# A nanobody against an XRE family regulator

The surface this nanobody covers is a patch of helices and adjoining loops, where charged side chains surround a few hydrophobic ones. It belongs to a DNA-binding XRE family transcriptional regulator from Oscillospiraceae.

Target sequence: MRGDRLADLRKDKGLTQQDLANELNISYHTISSYETNRSNPDDEMKIKIARIFDVTLDYLLGLIDEQVSFRRDNPVDLTEEGLIRAISEKHRELGEYMELLREVHKSKE

Starting nanobody: QVQLVESGGGLVQAGDSLTLSCAASGRGFSAYSMGWFRQHPGKEREFVASINSSDGRTYYADSVKGRFTISRDDVKNMVYLQMNSLKPEDTAVYYCAASLIAYGAVSESDFAYWGQGTQVTVSS

The two are predicted to dock like this:
Amino acid sequence: MRGDRLADLRKDKGLTQQDLANELNISYHTISSYETNRSNPDDEMKIKIARIFDVTLDYLLGLIDEQVSFRRDNPVDLTEEGLIRAISEKHRELGEYMELLREVHKSKE
Amino acid sequence: QVQLVESGGGLVQAGDSLTLSCAASGRGFSAYSMGWFRQHPGKEREFVASINSSDGRTYYADSVKGRFTISRDDVKNMVYLQMNSLKPEDTAVYYCAASLIAYGAVSESDFAYWGQGTQVTVSS
Repeated sequence: MRGDRLADLRKDKGLTQQDLANELNISYHTISSYETNRSNPDDEMKIKIARIFDVTLDYLLGLIDEQVSFRRDNPVDLTEEGLIRAISEKHRELGEYMELLREVHKSKE
Repeated sequence: QVQLVESGGGLVQAGDSLTLSCAASGRGFSAYSMGWFRQHPGKEREFVASINSSDGRTYYADSVKGRFTISRDDVKNMVYLQMNSLKPEDTAVYYCAASLIAYGAVSESDFAYWGQGTQVTVSS
């Protein structure tokens, strides 16, 4: 696991090593050893870390360089209510990308 | 570390409403997903409701959906459970819980911090 990425994710969320240690029910020395690559968490611990920071295991392991949300491909509820909700979410996501494009265009001016 | 204290429990009649509160102390409250669990006499603790830290999305057990509402106030470091149309089967000790899991925390094992509980008793 990329310990440097764990440290960055923890700091970005405003957490101390002790905060993360308490959540995982381990010592802060163990968190420090993960962040400096002196030890490696087991697979169950890696999954919990990924859920805490909303990132993929591929990012934590260094297989990709982009932080991608772990939850991006939720199963679609096939009831009418579920489909309406999924469509509304996709429209919201489109709006977010359009705003990002506006900001990129603005920075070129 | 987070400390959680529930309040607002008591004895009410079927059909009544009641609001439970959970006061969180410690830093970084907004980073925690929050939940409510309840324990009926002689049974395992069961999920009631949770609210994500990431996006504020809420989750409910089927038995309370439409009657209970979880909410949070990140300024006051408070979590609320509005309980409407209470039934005798809602009688339990209610626990507030906290987790750094960003979304979808609904299992007892997802939550690292727990309050001491508050008793809710609904009489017929």

All structures and binding effects here are inferred by computation, not observed. Numbering runs sequentially along each chain, without an antibody scheme. Every replacement is made in the nanobody, and each design is built on and compared with the current lead, initially the starting sequence.

## CDR3 and CDR2

What happens when Leu100 is changed to Arg?

Prediction: The design is predicted to bind worse. In CDR3, Leu100 rests against the target's Leu15, Glu23 and Ile52, and its backbone hydrogen-bonds to Glu23. Arginine leaves the binding geometry uncertain, probably because a charge suits this partly hydrophobic spot poorly.

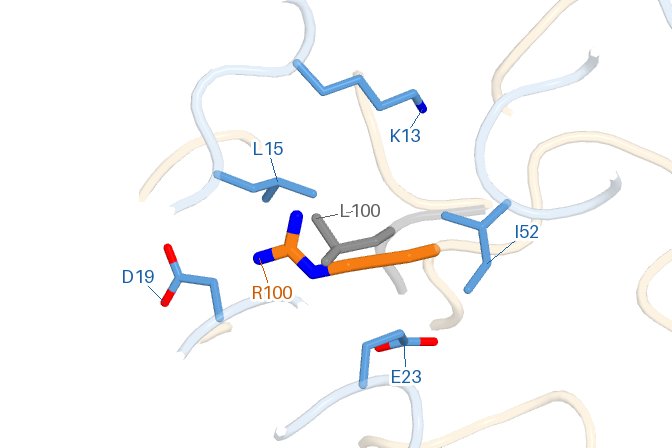
Leu100 to Arg near Leu15, Glu23 and Ile52, with the old side chain gray, the new one orange and target residues blue. Only one of the repeated predictions is pictured each time, with dashes for its possible hydrogen bonds; the description keeps to bonds found in a majority of the models.

How does Leu100 to Glu compare?

Prediction: It is expected to hurt, and no reliable complex emerges. Glutamate would take away hydrophobic contact and put a negative charge beside the target's Glu23. Leucine stays.

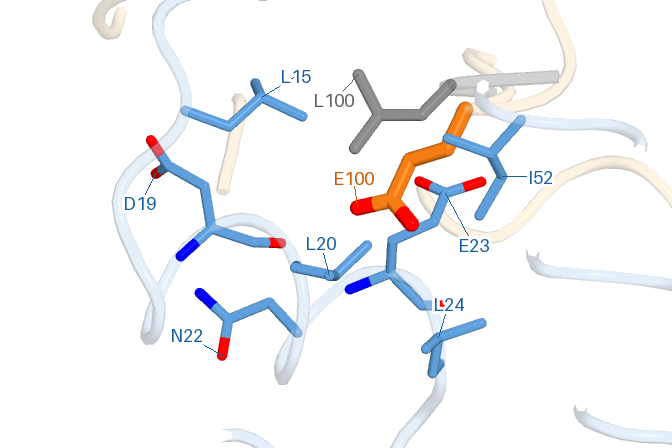
Leu100 to Glu, laid onto the earlier design's pose, near Leu15, Glu23 and Ile52.

What does Asp110 to Ser do?

Prediction: This replacement is predicted to diminish binding. Asp110 in CDR3 forms a salt bridge with the target's Arg51. Short, neutral serine cannot supply that pairing, which may explain why the nanobody's placement becomes doubtful.

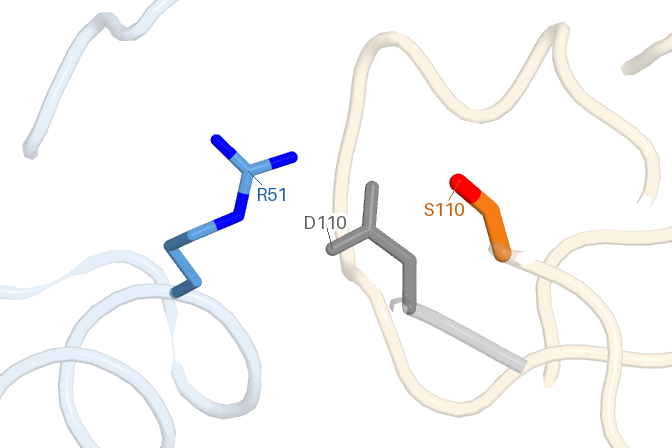
Asp110 to Ser beside Arg51.

How do Arg57 to Ile and Leu100 to Val fare together?

Prediction: The design underperforms in silico, with no dependable docking. Isoleucine removes a CDR2 positive charge near the target's Arg85, which could ease repulsion, while valine may fall short of Leu15 and Ile52. The two effects cannot be separated.

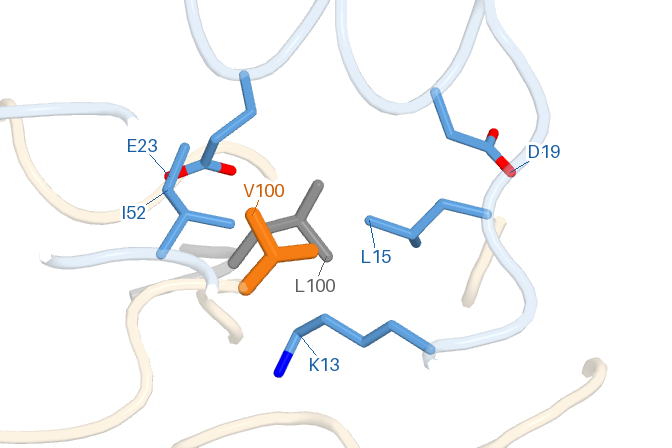
Leu100 to Val near Leu15, Glu23 and Ile52.

What about Tyr103 to Trp with Tyr113 to Phe?

Prediction: The pair is predicted to boost binding and becomes the current lead. Both sit in CDR3. Tyr103 lay against the target's Asp54, Phe70 and Arg71; tryptophan gives up Phe70, keeps the others and hydrogen-bonds to Asp54. Tyr113 only grazed Asp19, Asn22 and Glu23, whereas phenylalanine settles against Asn22 and Glu23. Either replacement could contribute.

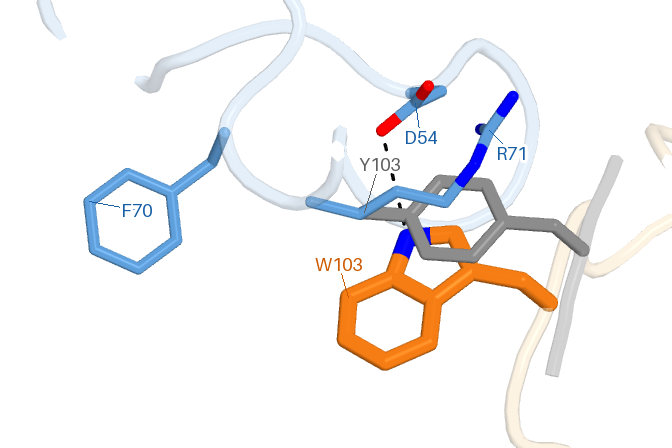
Tyr103 to Trp with Asp54, Phe70 and Arg71.

What follows from Ala112 to Leu?

Prediction: The design is far less likely to bind, by the model, and has no trustworthy orientation. Ala112 in CDR3 sits against the target's Glu23, where there may be little room beyond a methyl group.

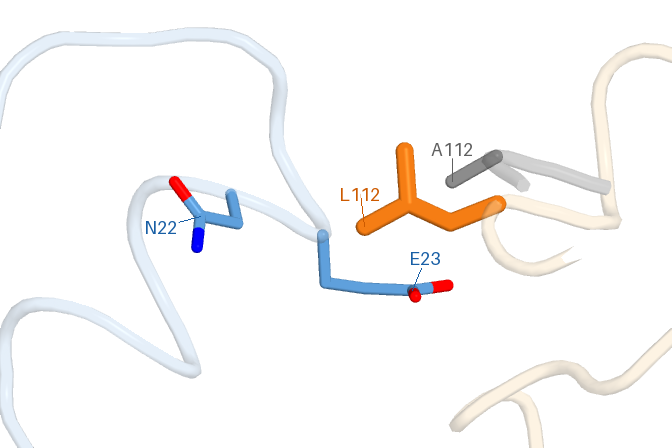
Ala112 to Leu beside Asn22 and Glu23.

## CDR1

How does Arg27 to Lys affect the design?

Prediction: It is expected to hurt. Arg27 forms a salt bridge with the target's Asp19 and hydrogen-bonds to the Gly14 backbone. Lysine keeps the charge, yet the complex becomes uncertain, suggesting that arginine's broad guanidinium group serves both partners better.

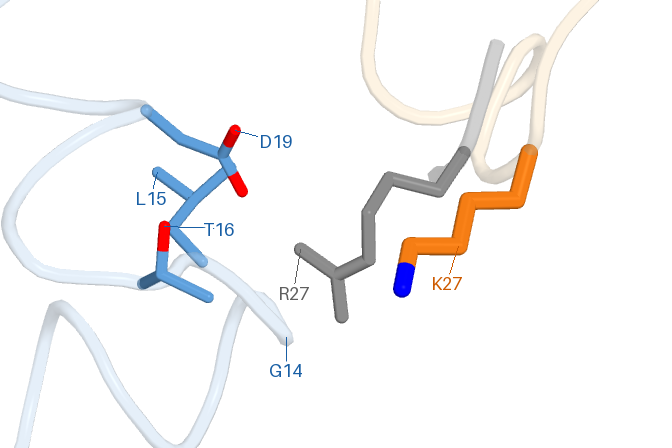
Arg27 to Lys near Gly14 and Asp19.

What is the effect of Tyr32 to Gly?

Prediction: The design underperforms in silico and cannot be placed reliably. Tyr32 only brushes the target's Glu23, so its contacts do not explain the result. The ring might support the nanobody's own loops.

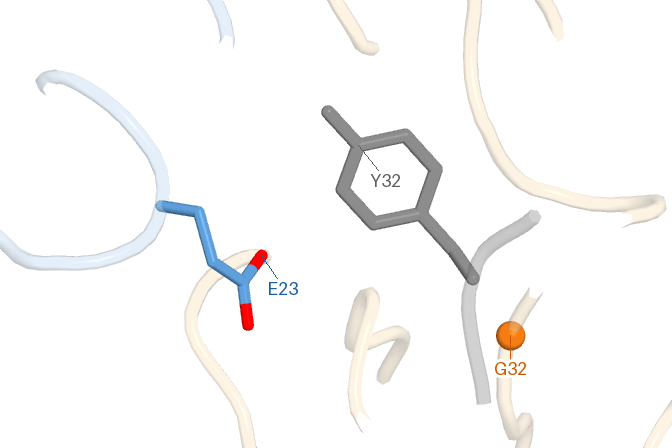
Tyr32 to Gly near Glu23.

## CDR3 along the target's helices

How do Ile101 to Leu and Phe113 to Tyr perform together?

Prediction: They are predicted to diminish binding sharply, leaving the arrangement unresolved. In the current lead, Ile101 leans on the target's Arg51, and Phe113 on Asn22 and Glu23. This design alone cannot show which replacement matters.

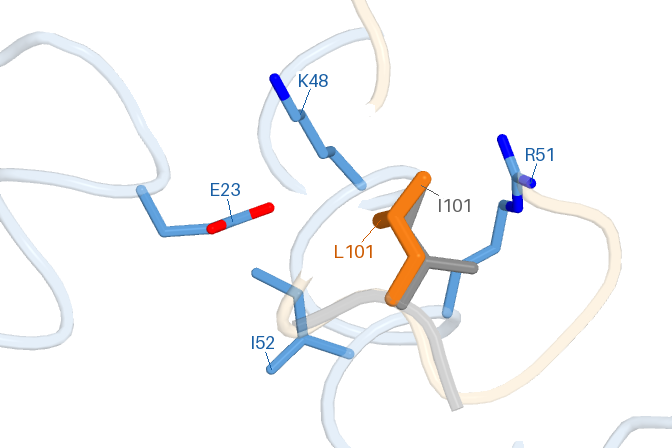
Ile101 to Leu near Lys48, Arg51 and Ile52.

What happens with Ser99 to Tyr?

Prediction: The design is predicted to bind much worse, with no settled position on the target. Ser99 hydrogen-bonds to the target's Glu23. Tyrosine also has a hydroxyl, but carries it on a bulky ring that probably cannot fit.

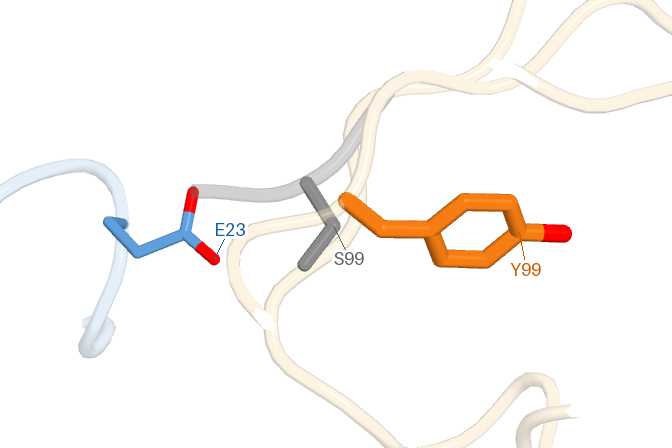
Ser99 to Tyr, laid onto the earlier design's pose, beside Glu23.

What does Ile101 to Leu do alone?

Prediction: It is expected to hurt greatly, again without a credible complex, so it suffices to account for the paired result. Leucine is as large as isoleucine but branches farther from the backbone. That may disturb the fit against the target's Arg51 or the shape of CDR3.

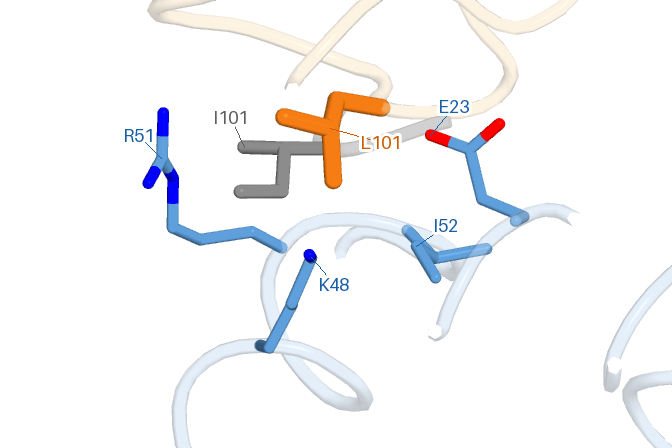
Ile101 to Leu near Lys48, Arg51 and Ile52.

## Around Gly14 and Glu23 of the target

How does Gly28 to Gln fare?

Prediction: It outperforms the current lead in silico by a wide margin and is carried forward. Gly28 in CDR1 had no lasting target contact. Glutamine reaches the target's Gly14, plausibly extending the interface where a missing side chain leaves the backbone accessible.

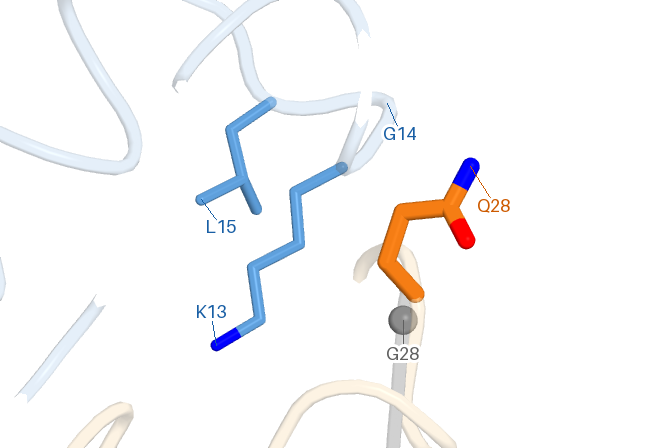
Gly28 to Gln near Lys13, Gly14 and Leu15.

What about Phe113 to Tyr by itself?

Prediction: The design is less likely to bind, by the model. Phenylalanine's close fit against the target's Asn22 and Glu23 gives way to glancing contact with those residues and Asp19. The added hydroxyl seems to keep the ring from seating, suggesting that Phe113 contributed to the earlier paired gain.

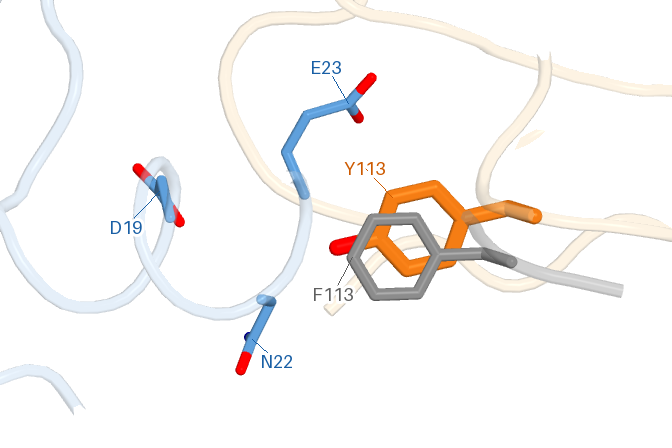
Phe113 to Tyr near Asp19, Asn22 and Glu23.

What results from Arg27 to Gly?

Prediction: The design is predicted to bind far worse. The salt bridge to the target's Asp19 and the hydrogen bond to Gly14 vanish, and the nanobody's Gln28 also loses its contact with Gly14. Arg27 appears to hold this stretch of CDR1 in place.

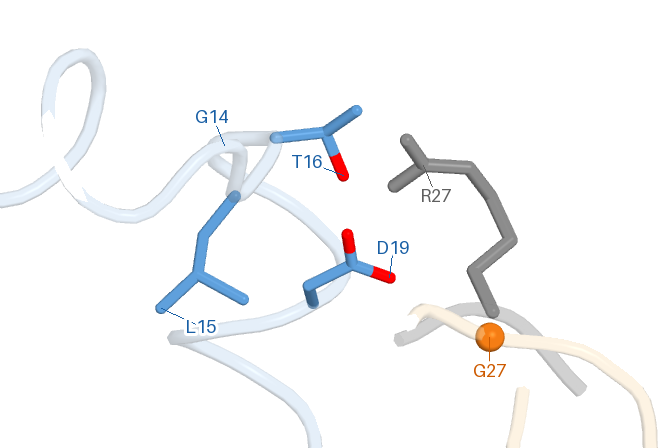
Arg27 to Gly near Gly14 and Asp19.

How does Ser99 to Thr compare?

Prediction: It is expected to help, and this design becomes the current lead. Threonine keeps the hydrogen bond to the target's Glu23, so the contacts do not explain the gain. Its extra methyl group may steady the hydroxyl without tyrosine's bulk.

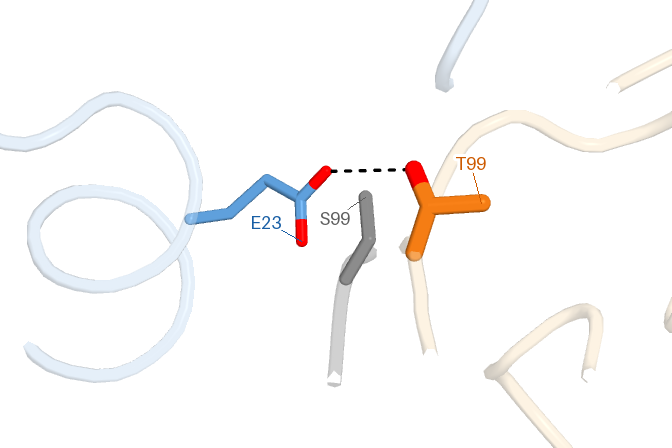
Ser99 to Thr beside Glu23.

What happens with Leu100 to Ile plus Ala112 to Val?

Prediction: Together they are predicted to diminish binding greatly, and the docking becomes unreliable. Leu100 fits against the target's Leu15, Glu23 and Ile52, and Ala112 against Glu23. Both replacements branch next to the backbone and could crowd Glu23, though neither is tested alone.

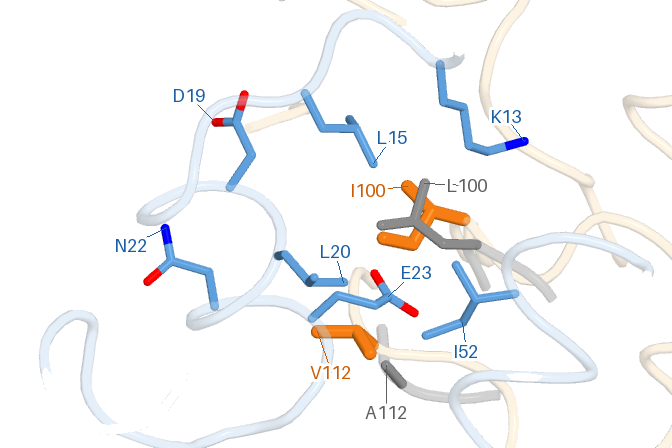
Leu100 to Ile and Ala112 to Val near Leu15, Asn22, Glu23 and Ile52.

How do Gly104 to Leu and Phe113 to Tyr fare together?

Prediction: The design underperforms in silico. Gly104 in CDR3 skims the target's Arg51, and leucine merely skims Arg51 and Asn74. Tyr113 again loosens the fit against Asn22 and Glu23. That could explain the loss, leaving leucine's own effect unknown.

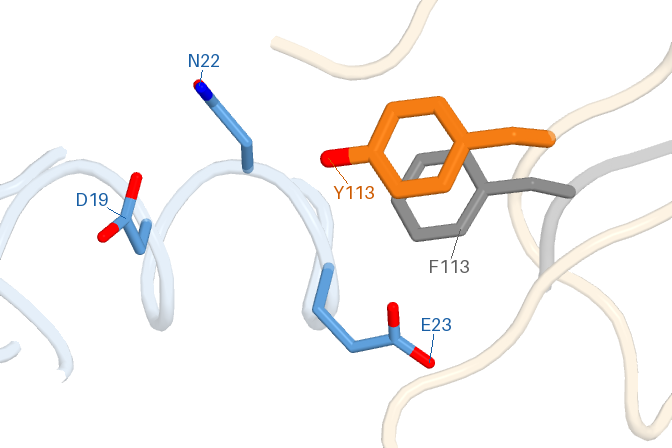
Phe113 to Tyr near Asp19, Asn22 and Glu23.

## What this surface asks of a binder

The best design carries Gly28 to Gln, Ser99 to Thr, Tyr103 to Trp and Tyr113 to Phe. It is predicted to bind far better than the starting nanobody, with a confidently modelled interface.

Final sequence: QVQLVESGGGLVQAGDSLTLSCAASGRQFSAYSMGWFRQHPGKEREFVASINSSDGRTYYADSVKGRFTISRDDVKNMVYLQMNSLKPEDTAVYYCAATLIAWGAVSESDFAFWGQGTQVTVSS

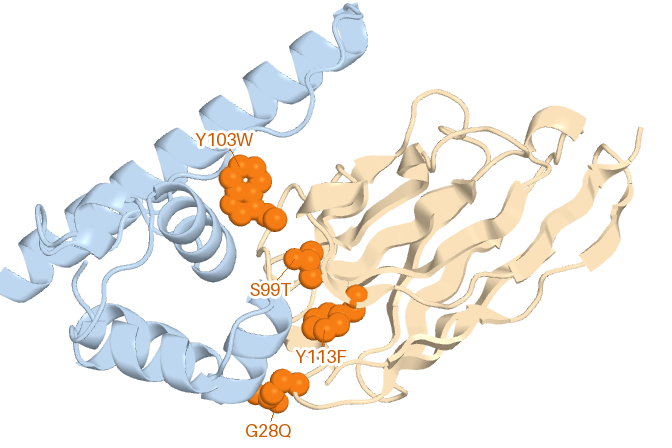
The whole final complex, with the target pale blue, the nanobody pale orange and side chains that differ from the start as orange spheres.

The predictions favor a closely fitted CDR3 around the target's Glu23: a small hydroxyl side chain at 99, preferably threonine, leucine at 100 reaching Leu15 and Ile52, alanine at 112 and phenylalanine at 113. At the target's Arg51, they favor Ile101 for shape and Asp110 for charge, alongside a backbone hydrogen bond from Ala102.

In CDR1, Arg27 pairs with the target's Asp19, and both Arg27 and Gln28 hydrogen-bond to the Gly14 backbone. The nanobody's Trp103 and Asp55 engage the target's Arg71, with Trp103 also bonding to Asp54, though neither is tested alone.

The predictions argue against charge at 100, bulk at 99 or 112, a ring hydroxyl at 113, and removing the side chain at 32 or the charge at 110. Even lysine at 27 and leucine at 101 are disfavored, so this surface appears to need the exact shape of a side chain as well as its chemistry.